Scientist: How does a nanobody grip a site where hydrophobic patches lie among lysines and arginines? The target is a four helix bundle protein from the Patescibacteria group.

Target: MQSFKELIVWQRAMELVREVYKASAKLPNTEMYGLTNQMRRCAVSIPSNIAEGRKRGTQRDFTQFLRIADGSAAELETQILLACDLYQVKEFERSKELLSEVQKMLGAIIRTFSLQAASYKLPARKKQHA

Starting nanobody: QLQLQESGPGLVKPSETLSLTCTVSGGSVSDKSSFWGWIRQPPGKGLEWIGHIYYNGSTLYEPSLENRVTISVDTSKNQFSLKLSSVTAADTAVYYCARVSYDDEFDHRGQGTLVTVSS

Colleague: It has to cover the nonpolar surface while accommodating the charges. All structures and outcomes here are computed, not measured. Numbering runs sequentially along each chain, and residues are the binder's unless marked as the target's. Each candidate is compared with the parent, the best design so far.

Scientist: What impact does N56→D/D107→K have on binding strength?

Colleague: Predicted strength decreases, and no reliable pose emerges. In the parent, CDR2's N56 rests against target I8, and CDR3's D107 forms a salt bridge with target R111. Either a charge beside isoleucine or a lysine facing arginine could be responsible.

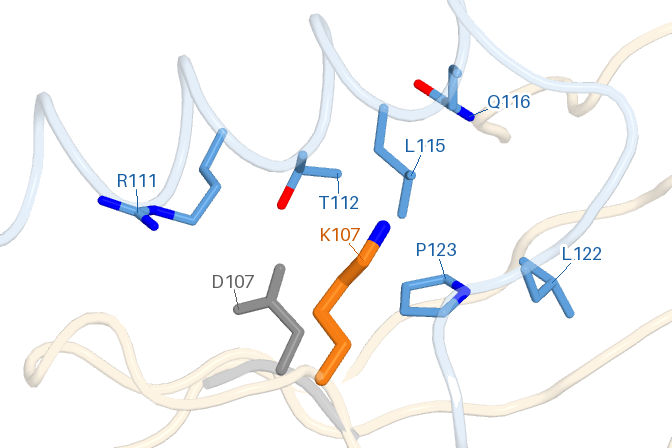
D107→K near target R111 and L115, with the old side chain gray, the new one orange and target residues blue. Throughout, dashed lines are the polar contacts of just the one model drawn; the description keeps to bonds found in a majority of the models.

Scientist: Does H52→S/H108→Q improve binding?

Colleague: No, predicted binding worsens, and the pose becomes uncertain. CDR2's H52 lies against target T112, while CDR3's H108 has no steady partner. Serine may leave a gap, but the swaps' effects can't be separated.

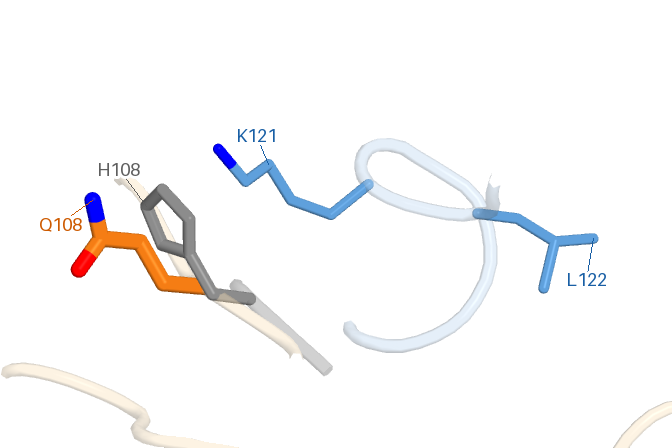
H108→Q near target K121 and L122.

Scientist: True or false: W36→L would outperform the parent.

Colleague: True, it is predicted to, and it becomes the parent. Neither side chain at this CDR1 position steadily touches the target, so contacts don't explain the gain.

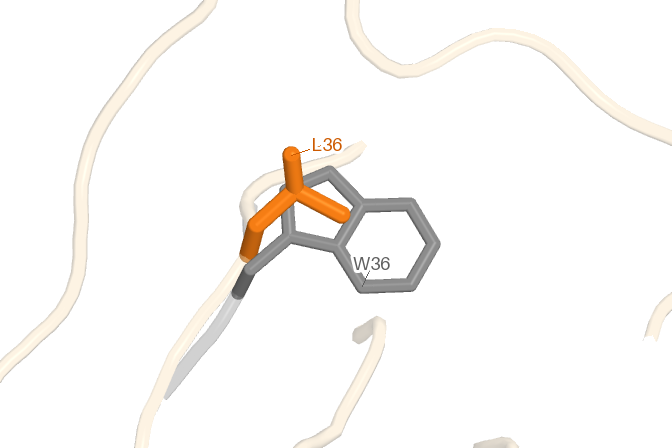
W36→L, with no target residue close enough to draw.

Scientist: How would you characterise E105→Q?

Colleague: Neutral: modelled binding is about the same, so the parent stays. Acid and amide alike only graze target R111 from CDR3, suggesting this charge contributes little.

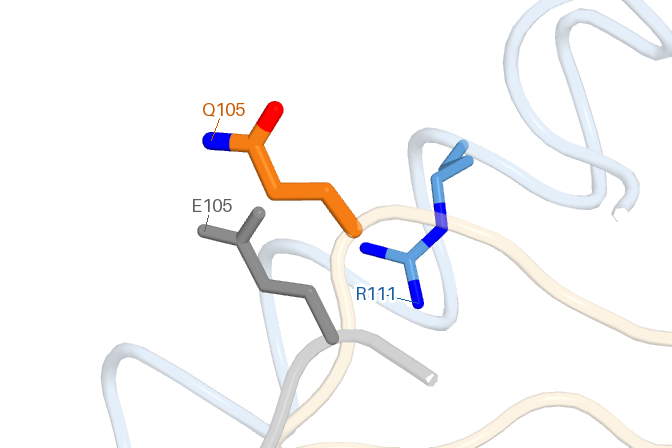
E105→Q near target R111.

Scientist: Does E105→D weaken the interaction?

Colleague: No, the predicted interaction is essentially unaffected. The shorter acid loses even that marginal touch on target R111, at no evident cost. E105 stays.

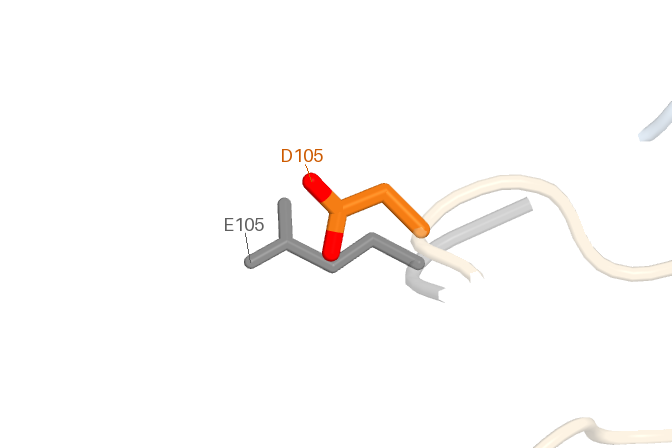
E105→D, with the old binder overlaid on the new pose and no target residue close enough to draw.

Scientist: Would you expect D103→F to destabilise the complex?

Colleague: Yes, destabilisation is predicted, with no dependable pose. CDR3's D103 pairs with target K104. A phenyl ring cannot replace that salt bridge, which probably explains the loss.

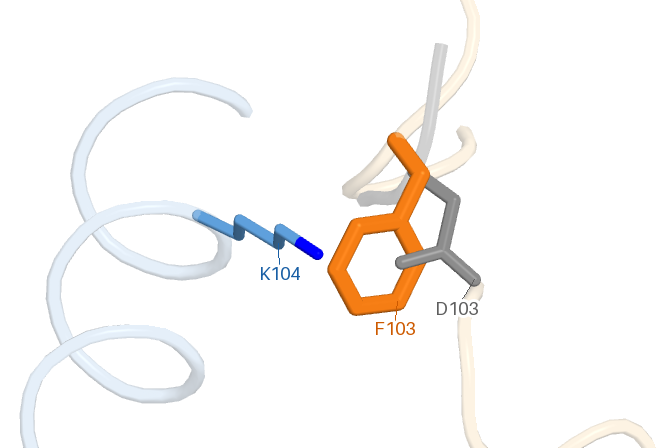
D103→F overlaid on the earlier pose, near target K104.

Scientist: What does Y102→V do to binding strength?

Colleague: Computed strength decreases, and the binder's placement becomes doubtful. This CDR3 ring covers target M105 and A108, and valine is probably too short to span that helical surface.

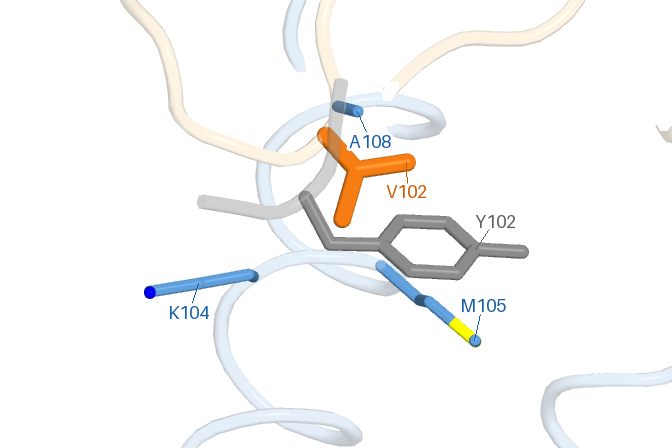
Y102→V near target K104, M105 and A108.

Scientist: Does S58→K improve binding?

Colleague: No, it makes predicted binding worse and leaves the pose unresolved. CDR2's S58 nestles against target E6 and hydrogen-bonds to its backbone. A long lysine may not fit where that small hydroxyl does.

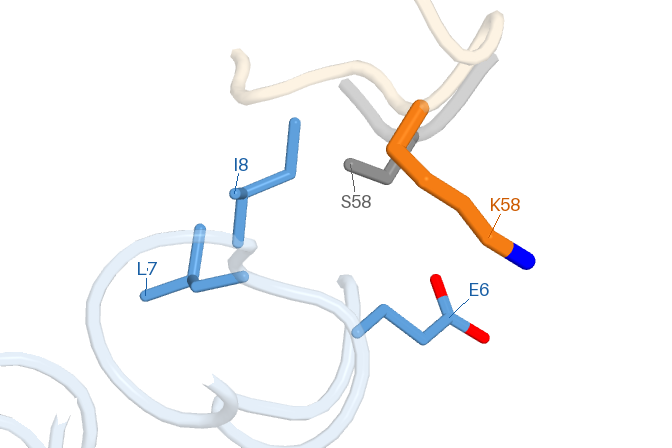
S58→K near target E6, L7 and I8.

Scientist: True or false: S33→E/F106→D would beat the parent.

Colleague: True, according to the prediction, and both swaps carry forward. Neither position, in CDR1 and CDR3 respectively, has a steady target contact before or after. Added negative charge might suit this basic site, but direct contacts offer no explanation.

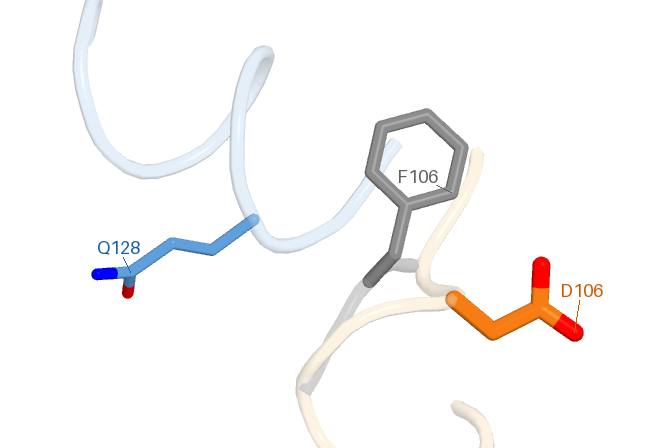
F106→D near target Q128.

Scientist: Characterise the effect of D107→T.

Colleague: Unfavourable: predicted binding suffers. Threonine gives up the salt bridge to target R111 and finds no replacement. Framework residues L47 and W49 also lose contact with target L115 and T112 respectively, so the charge pair may help seat the wider interface.

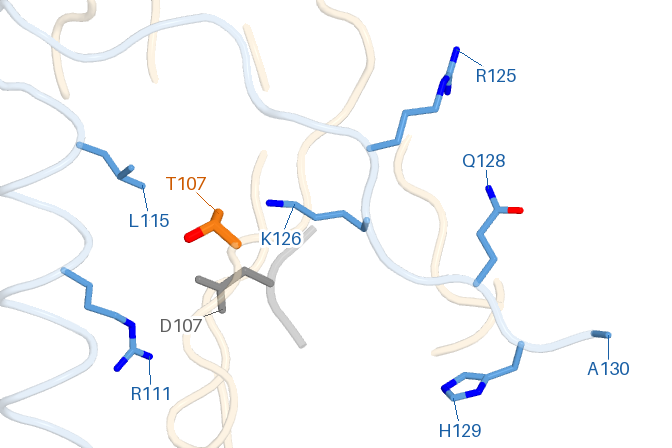
D107→T near target R111, L115 and R125.

Scientist: Does Y54→F/D107→G weaken the interaction?

Colleague: Yes, the predicted weakening is large. In CDR2, F54 still meets target I8, but glycine trades the salt bridge to target R111 for a backbone hydrogen bond with target K121. Packing shifts too: I39 gains target Y120, for instance, while V100 loses target A108. The missing charge probably hurts, though the lost hydroxyl or glycine's flexibility could add to it.

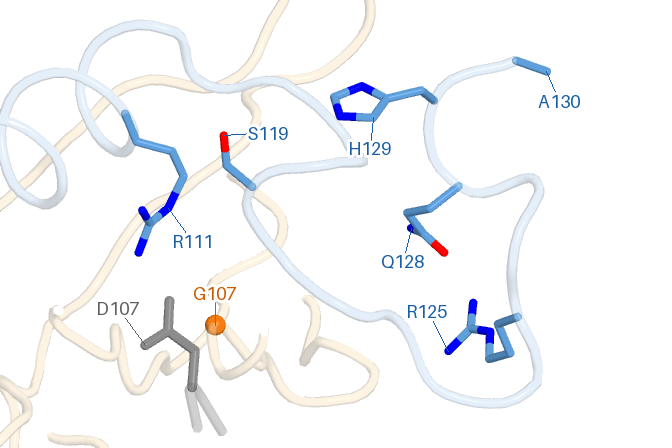
D107→G near target R111, S119 and R125.

Scientist: Would you expect T59→Y/H108→F to destabilise the complex?

Colleague: No, stabilisation is predicted, and this becomes the parent. Both positions previously lacked steady partners. Now CDR2's Y59 lies against target Q2 and hydrogen-bonds to it through the backbone, while F108 leans on target K121, plausibly on its hydrocarbon stem. L47 and R109 also pick up target Q116 and L122 respectively. Neither swap can take sole credit.

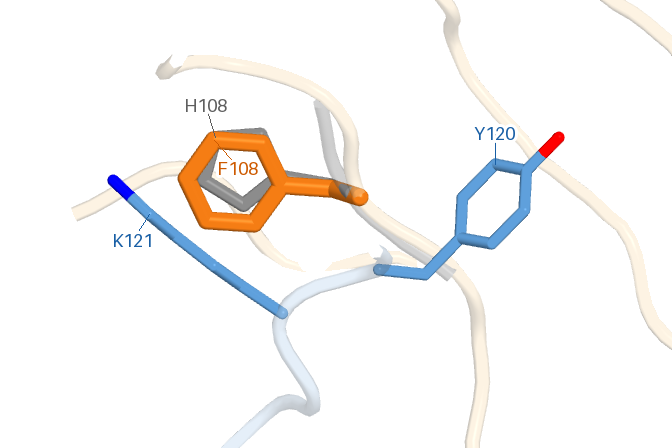
H108→F near target Y120 and K121, with the old binder overlaid on the new pose.

Scientist: Identify the impact of Y102→F/F108→H.

Colleague: Predicted strength is about unchanged, so the parent stays. F102 keeps tyrosine's contacts with target K104, M105 and A108, and histidine still meets target K121. Elsewhere, F35 and S58 replace Y55 and N56 at target I8. The ring at 102 seems to matter more than its hydroxyl.

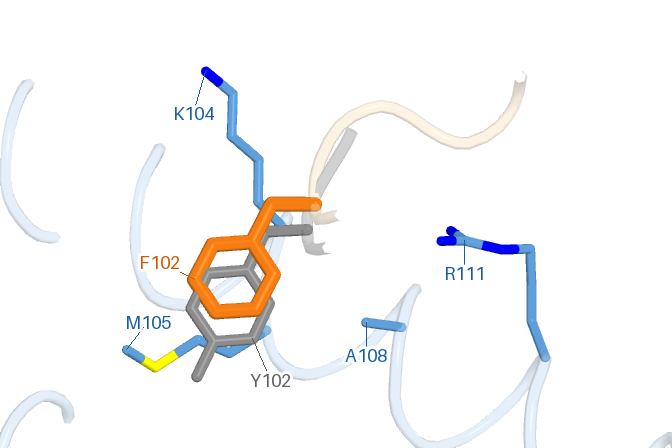
Y102→F near target K104, M105, A108 and R111.

Scientist: Does Y55→W/Y59→K improve binding?

Colleague: No, modelled binding is far worse. CDR2's W55 retains the contact with target I8, but K59 loses the hold on target Q2 and merely brushes target L7. That loss, tryptophan's bulk, or both could be responsible.

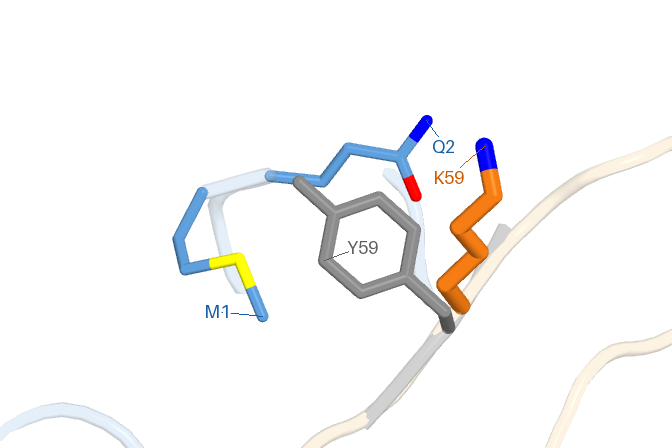
Y59→K near target M1 and Q2.

Scientist: True or false: Y54→L would outperform the parent.

Colleague: False, it is predicted to fall far short, without a trustworthy pose. Tyrosine sits against target I8. Leucine is hydrophobic too, so tyrosine's flat shape, reach or hydroxyl presumably matters.

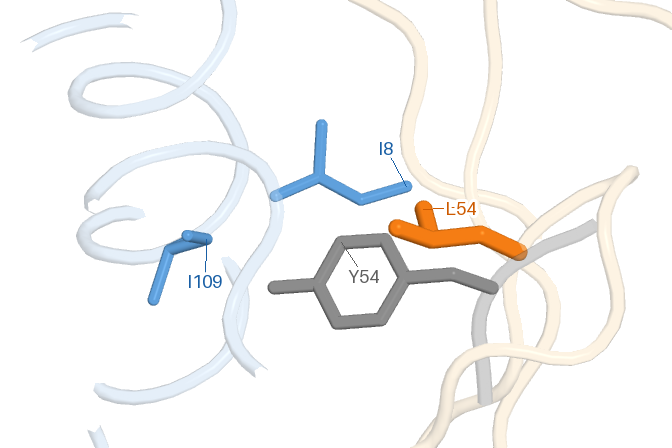
Y54→L near target I8 and I109.

Scientist: How would you characterise Y59→S/Y102→F?

Colleague: Neutral: predicted binding is essentially unaltered, and the parent stays. Serine keeps the backbone hydrogen bond to target Q2 and adds hydrogen bonding that may offset the lost ring packing. F102 again covers target K104, M105 and A108, while contacts around target I8 rearrange.

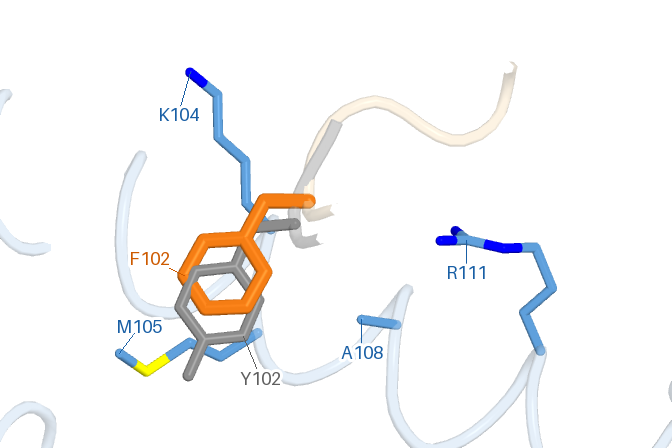
Y102→F beside target K104, M105, A108 and R111.

Scientist: Does Y59→V/D104→I weaken the interaction?

Colleague: Yes, it weakens the modelled interaction. Valine loses the hydrogen bond to target Q2 and scarcely reaches it. In CDR3, D104 rests against target R111, which isoleucine only skims. L60 also loses target L7. Either swap could account for the decline.

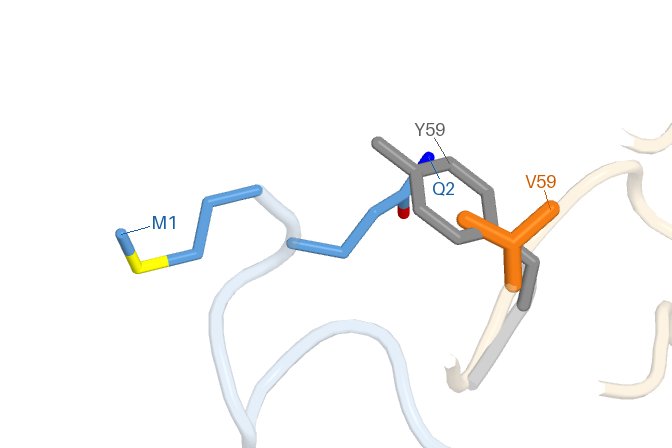
Y59→V near target M1 and Q2.

Scientist: Which design comes out best overall?

Colleague: The one carrying S33→E/W36→L/T59→Y/F106→D/H108→F. Its predicted binding is far better than the start's, though confidence in its interface is moderate. In this model, D106 also forms a salt bridge with target K121.

Final nanobody: QLQLQESGPGLVKPSETLSLTCTVSGGSVSDKESFLGWIRQPPGKGLEWIGHIYYNGSYLYEPSLENRVTISVDTSKNQFSLKLSSVTAADTAVYYCARVSYDDEDDFRGQGTLVTVSS

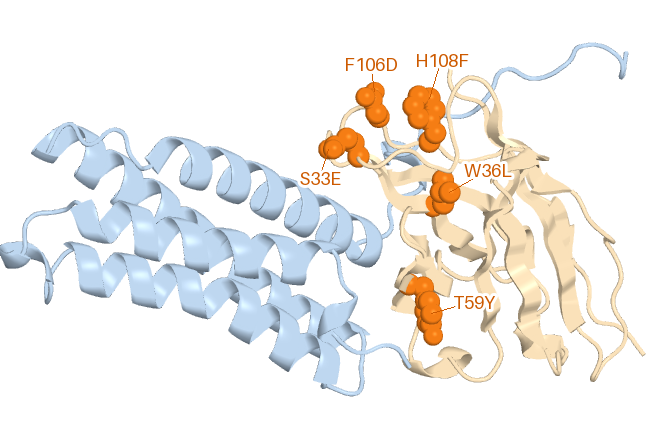
The final complex, with the target pale blue, the binder pale orange and side chains that differ from the start as orange spheres.

Scientist: So what does this target want from a binder?

Colleague: The predictions favour acids in CDR3, especially D107 facing target R111, and D103, which pairs with target K104 in earlier models. They favour an aromatic ring at 102 over target M105 and A108, tyrosine at 54 against target I8, and a small serine at 58 by the backbone of target E6. At 59, tyrosine and serine both preserve the hydrogen bond to target Q2, although that evidence comes from paired swaps. F35, L47, W49 and L60 supply the surrounding packing.

Position 105 tolerates conservative changes, and leucine at 36 is favoured without any steady target contact. The predictions argue against removing the charges at 103 and 107, replacing the rings at 54 and 102 with aliphatic side chains, or putting lysine at 58.